Student: The target is replication factor A protein 3 from Plasmodiidae, possibly just one domain, and the binder is an antibody Fv.

Target: MDNMDEENNYNFHESNEVNYNEEFAQIKVGQLISEKYLADFINKDIFFIGEIMNIEGNVINVKSVNGNYVDCILKDNNFNTDSKYIGIKGIVSDDLKIIETRGIVLLQDINFEIVNDYINISMENKDSEVFIPSY

Starting design: VH: EVQLVQSGAEVKKPGSSVKVSCKASGYTFTRYRYSWVRQAPGQGLEWMGEINADNGNTYYAQKFQGRVTITADESTSTAYMELSSLRSEDTAVYYCARIFKGLISGVDYWGQGTLVTVSS VL: NFMLTQPHSVSESPGKTVTISCTRSSGKIIAALLQWYQQRPGSAPTTVIYRAKYRPSGVPDRFSGSIDSSSNSASLTISGLKTEDEADYYCQSSDLSLYIRVFGGGTKLTVL

Computed backbone of the complex, before any changes:
Amino acid sequence: MDNMDEENNYNFHESNEVNYNEEFAQIKVGQLISEKYLADFINKDIFFIGEIMNIEGNVINVKSVNGNYVDCILKDNNFNTDSKYIGIKGIVSDDLKIIETRGIVLLQDINFEIVNDYINISMENKDSEVFIPSY
Amino acid sequence: EVQLVQSGAEVKKPGSSVKVSCKASGYTFTRYRYSWVRQAPGQGLEWMGEINADNGNTYYAQKFQGRVTITADESTSTAYMELSSLRSEDTAVYYCARIFKGLISGVDYWGQGTLVTVSS
Amino acid sequence: NFMLTQPHSVSESPGKTVTISCTRSSGKIIAALLQWYQQRPGSAPTTVIYRAKYRPSGVPDRFSGSIDSSSNSASLTISGLKTEDEADYYCQSSDLSLYIRVFGGGTKLTVL
């Protein structure tokens, strides 16, 4: 299993920062969020999963796991797909759209309840400090 | 043409309930959210709650939690707001409001308002 | 929850410019979640600005909106004031995580 965690698991090298090459940066996955968290992630990398509702050029209207609509701007100006679901790796803009930066994933059969439950649990735990015993 | 037509004015006694309707026409009802906003005489606009007609989920201002119930009937393209345990302070004009395409957006169409008067 | 604070009233002469402020009490003001409504006496409100700066079709371009992050506030600016602009003005924003909406207290604009 890959321990891509941000923690100190990579402290075997002399560098205190991880210096990524382009290929490693391409596999970096932003926080999986739903639309209810967009305002908390303005200008941050995120991963967004939803149902494709409309495609016009590079703009995709996507229904979130909560049933709300979000506009997503893709790099591909002539995007088209038969897939019902999409995952978008991008950045949240100031107007709460998702700007694709690191690719998309075309998805099949997504259980929105399960994805939503995962997101909500992860957001509750993301704001909690990990309690490591002193000493 | 988009229209939101609300039910007529009502006079109610304290302690009773009122149910205001908001009938939508000219568009696909279930693709929108519907807020309820009230305005007491001489006062500002006060958000009460909202329904997502697509999935039936409701959201309420804390002040009205427990007294307000918002529903939607897809078969009649009608949203409803019911306010219980009425007090004289609930005298107001009650507006339904369609939210333009999702949670982020604001109101694009307002109903005409329904005056509810609560008096003994 | 947060509050949106507006001045109770403002007044200005026809042809002049007025600015109505809307200050958010806690949390960052977000342009994408910020609307302005106009309500003339006896009428339902209408939207004059959405997403802090955009005008719906039919709203004159003398209406404009902006955000000042340093004061955590939004502003509605009406230039070339006309007597028909006399109305109450409300800002509105949202807490996206709680799915709630908040209106400002309203500002009565008088055109003298």

How does it sit?

Tutor: The structures and binding outcomes here are predictions, with no measurements behind them. Numbering is sequential along the antibody's heavy chain (HC) and light chain (LC).

HC Ile104 and LC Ile30, Ala32 and Leu33 gather around target Leu96. HC Asp54 forms a salt bridge with target Lys63. Hydrogen bonds join HC Arg33 to target Asn68, HC Asn55 to target Asn66's backbone, and LC Tyr99 to target Glu35 and Asn66.

Student: Is binding enhanced by HC L103V?

Tutor: Yes, predicted binding is enhanced, making this the parent sequence. In CDR-H3, leucine only grazes target Glu35 and Asn68. With valine the pose shifts: the residue rests against target Val70 and Leu96, and its backbone hydrogen-bonds to that of target Tyr69. A shorter, beta-branched side chain may help the loop lie along this strand.

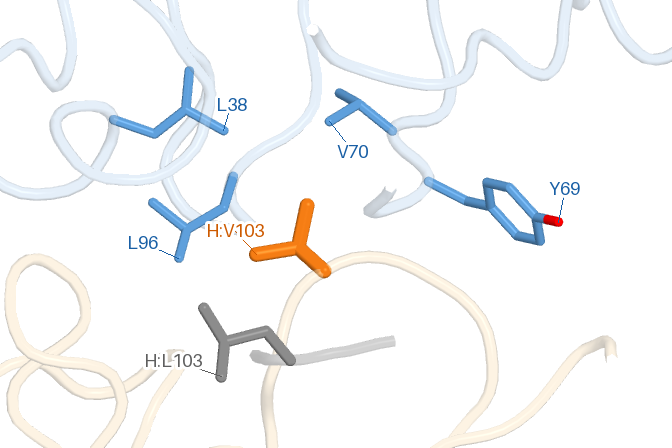
HC L103V near target Tyr69, Val70 and Leu96, with the old binder overlaid on the new pose (old side chain gray, new orange, target blue). Throughout, dashed lines are the polar contacts of just the one model drawn; the text counts only contacts that most of the models share.

Student: Can I order LC L96P without worrying about losing binding?

Tutor: No, predicted binding drops sharply. This CDR-L3 leucine lies against target Lys36, and the variant has no reliable placement. Proline may sacrifice that packing or distort the loop.

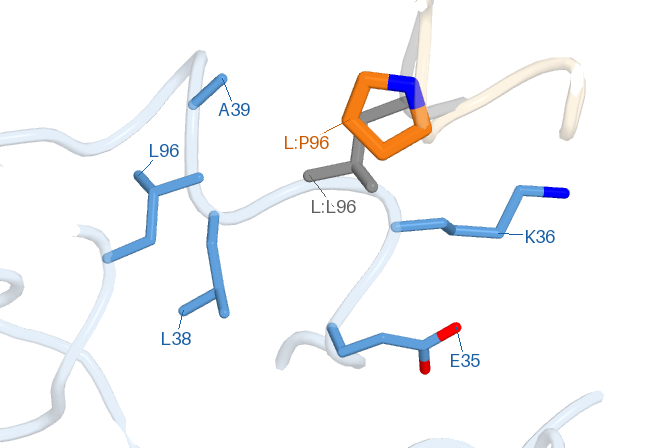
LC L96P near target Glu35 and Lys36.

Student: If we swap in HC V103I + LC L96Y, does the binder hold on any differently?

Tutor: Yes, it is expected to lose much of its hold. No dependable pose remains to compare with valine's strand pairing or leucine's contact with target Lys36. Both replacements are larger and might crowd the interface, but neither is isolated here.

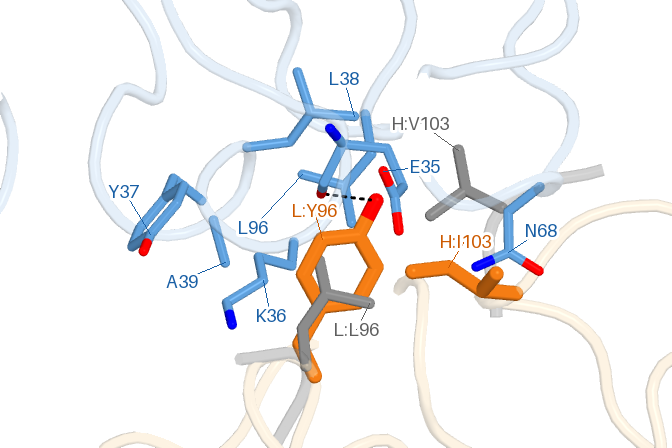
HC V103I + LC L96Y near target Lys36, Asn68 and Leu96.

Student: Does HC R31Y + HC D54L + HC N55K + LC L96T enhance binding?

Tutor: No, computed binding is greatly diminished, and the placement is uncertain. HC Arg31 has little contact to lose, but HC Asp54 bonds to target Lys63 and Tyr69, and HC Asn55 to target Asn66. Losing these polar partners could hurt, as could replacing LC Leu96 again.

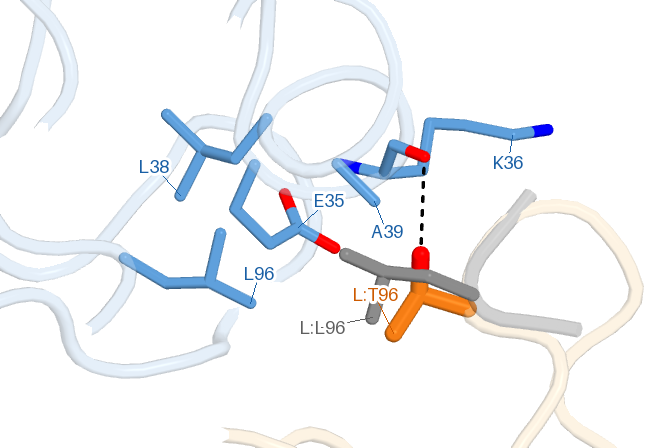
LC L96T near target Glu35 and Lys36.

Student: Can I order HC G102T + LC S97R without risking binding?

Tutor: Yes, predicted binding improves, and both edits join the parent sequence. HC Thr102 presses against target Tyr69, which glycine hardly reaches. LC Arg97 trades serine's backbone hydrogen bond with target Lys36 for packing on target Tyr37 and a salt bridge to target Asp40, a natural use of its long stem and charged tip.

Elsewhere, HC Asp54 and Lys101 settle against target Tyr69, HC Asn55 switches its backbone partner from target Asn66 to Gly67, and HC Val103 leaves target Val70. Either edit, or both, could drive the gain.

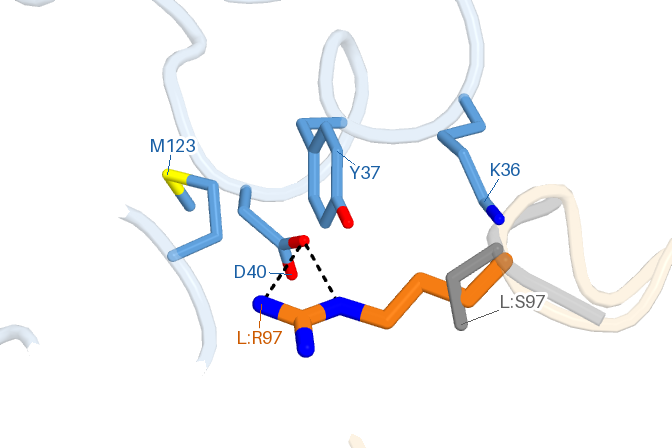
LC S97R near target Lys36, Tyr37 and Asp40.

Student: With HC V107I + LC A32N, does the hold change?

Tutor: Yes, the modelled hold is far weaker. HC position 107 makes no lasting target contact either way. LC Ala32 fits against target Asp95 and Leu96; asparagine adds a hydrogen bond to the former's backbone but loses the latter. Contacts also vanish between HC Asp54 and target Tyr69, HC Asn55 and target Gly67, and LC Ile30 and target Ala39. A larger polar group may unsettle the hydrophobic cluster, though this trial cannot separate the edits.

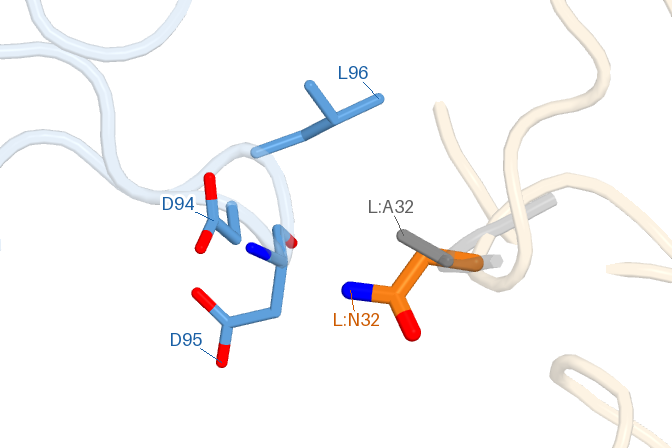
LC A32N near target Asp94, Asp95 and Leu96.

Student: Is binding enhanced by HC D54N + HC Y59L + LC A32N + LC R51E?

Tutor: No, it is predicted to be much diminished, with no trustworthy pose. LC R51E might relieve repulsion from target Lys97, and HC Tyr59 only skims target Asn68. However, HC D54N alters a hydrogen-bond partner of target Tyr69, and LC A32N again puts a polar group beside target Leu96. Their individual effects remain unresolved.

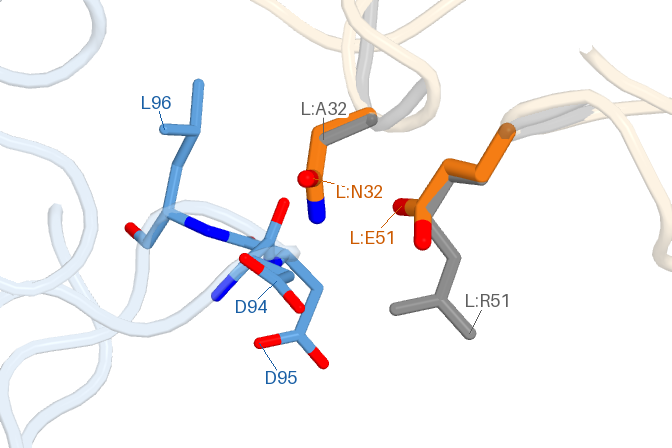
LC A32N + LC R51E, overlaid on the earlier pose, near target Asp95 and Leu96.

Student: Can I order HC N52I without losing binding?

Tutor: Yes, binding is expected to improve, and the parent sequence takes this edit. Both asparagine and isoleucine at this CDR-H2 position merely brush target Gly67, Asn68 and Tyr69, so the contacts don't explain the gain.

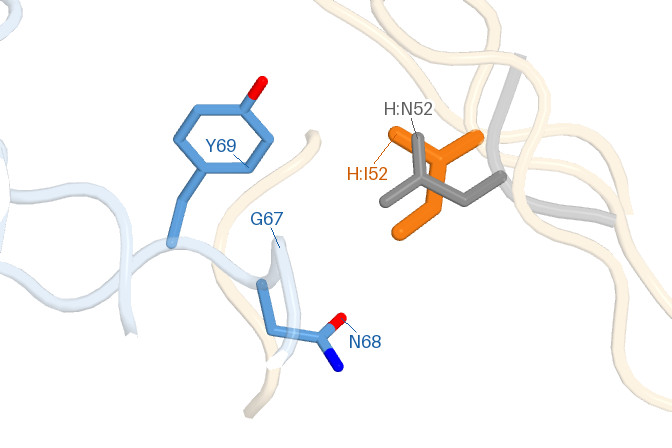
HC N52I near target Gly67, Asn68 and Tyr69.

Student: If we swap in HC N57E, does it hold on differently?

Tutor: Yes, it is predicted to lose some hold. Asparagine hydrogen-bonds to target Asn66's backbone, while glutamate scarcely meets that residue. Glutamate lacks the amide's hydrogen-bond donor and is longer, either of which could matter.

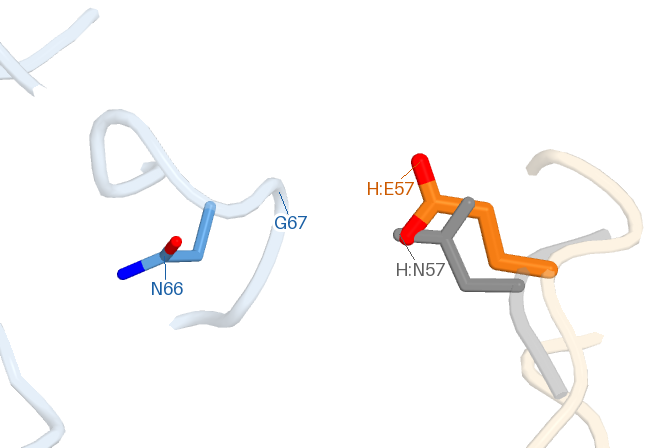
HC N57E near target Asn66 and Gly67.

Student: Does HC V107I alone enhance binding?

Tutor: No, computed binding is essentially unaltered, and valine stays. Neither residue steadily engages the target, and HC Asp54 loses its packing against target Tyr69 at no evident cost. This points to LC A32N as the likelier cause of the earlier pair's drop.

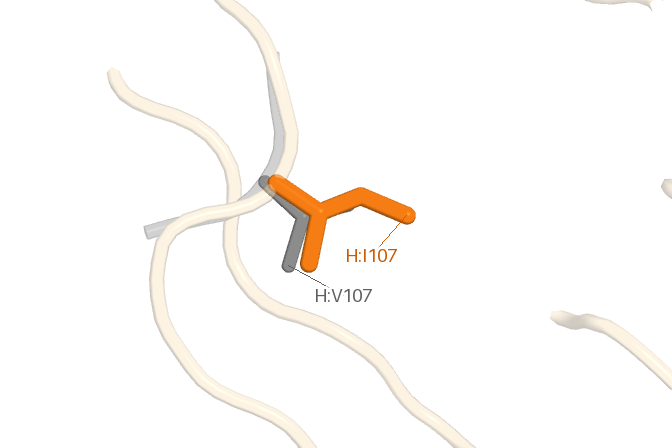
HC V107I, with no target residue close enough to draw.

Student: Can I order HC F100P + HC K101L + HC I104E + LC I100T without worrying about binding?

Tutor: Yes, predicted binding improves, and all four enter the parent sequence. HC Glu104 keeps isoleucine's contact with target Leu96 and adds a salt bridge to target Lys97. HC Leu101 lies against target Tyr69 as lysine does, although HC Asp54 stops packing there. Position 100 of either chain has no stable target contact before or after. The salt bridge is a plausible contributor, but the edits share the credit.

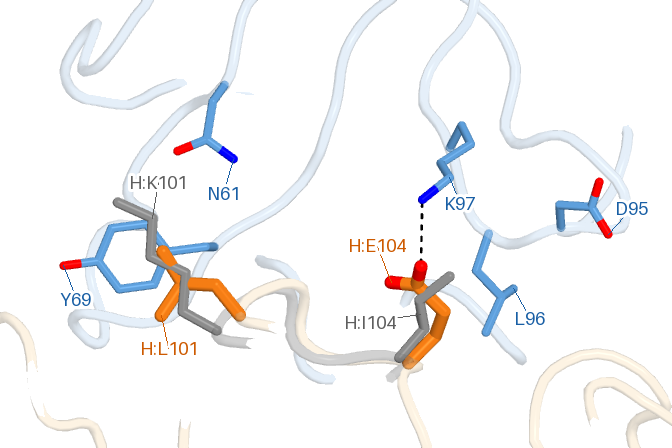
HC K101L + HC I104E near target Tyr69, Leu96 and Lys97.

Student: Does swapping in HC E104F change the hold?

Tutor: Yes, the modelled hold weakens. Phenylalanine keeps neither the bridge to target Lys97 nor the packing against target Leu96. A bulky, uncharged ring seems poorly suited to this spot.

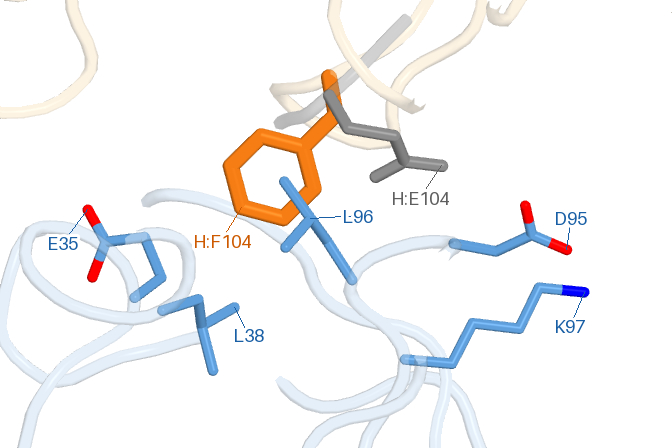
HC E104F near target Leu96 and Lys97.

Student: Is binding enhanced by HC N57Q + HC E104D?

Tutor: No, predicted binding is diminished. HC Gln57 loses the hydrogen bond to target Asn66, while HC Asp104 still touches target Leu96 but no longer bridges to target Lys97. Each edit keeps its functional group and changes length by one carbon, suggesting that reach matters at one or both sites.

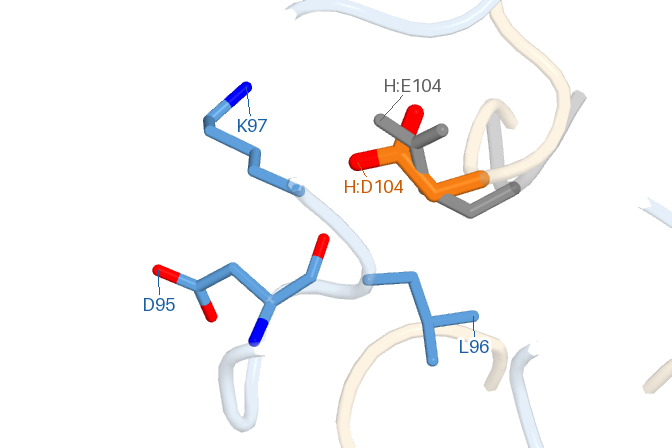
HC E104D near target Leu96 and Lys97.

Student: Can I order LC L33F without risking binding?

Tutor: No, binding is expected to drop. Phenylalanine keeps leucine's contact with target Leu96 and adds target Ala39, so the contacts alone don't explain the loss. The ring may fit less comfortably.

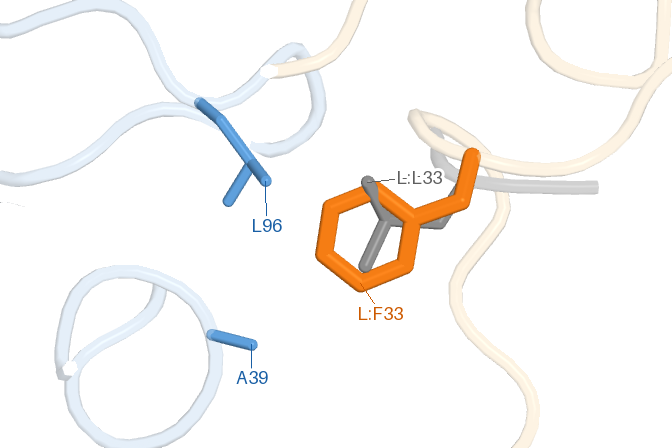
LC L33F near target Ala39 and Leu96.

Student: Which design ranks highest, and what does this target want?

Tutor: The best carries HC N52I + F100P + K101L + G102T + L103V + I104E and LC S97R + I100T. It is predicted to bind far better than the start, with a confidently modelled interface.

Final design: VH: EVQLVQSGAEVKKPGSSVKVSCKASGYTFTRYRYSWVRQAPGQGLEWMGEIIADNGNTYYAQKFQGRVTITADESTSTAYMELSSLRSEDTAVYYCARIPLTVESGVDYWGQGTLVTVSS VL: NFMLTQPHSVSESPGKTVTISCTRSSGKIIAALLQWYQQRPGSAPTTVIYRAKYRPSGVPDRFSGSIDSSSNSASLTISGLKTEDEADYYCQSSDLRLYTRVFGGGTKLTVL

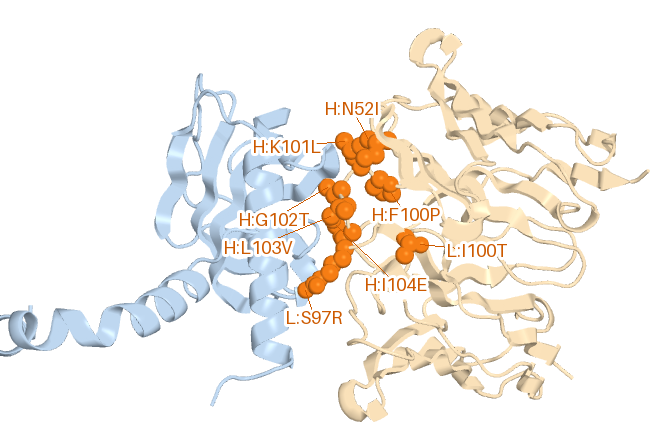
The final complex, with the target pale blue, the binder pale orange and side chains differing from the start as orange spheres.

Tutor: Along target Asn66 to Tyr69, the predictions favor compact HC Val103 for backbone pairing, HC Leu101 and Thr102 against the tyrosine, and hydrogen bonds from HC Arg33, Asp54, Asn55, Asn57 and Tyr59, with HC Ile52 nearby. Around target Leu96, they favor aliphatic LC Ile30, Ala32 and Leu33, plus HC Glu104, an acid long enough to reach target Lys97. They also favor LC Leu96 against target Lys36, and positive LC Arg97 bridging to target Asp40 and Asp127.

They argue against phenylalanine at HC 104 or LC 33 and against lengthening HC Asn57, and probably against asparagine at LC 32. Every variant replacing LC Leu96 ranks far worse, though only proline is tried alone.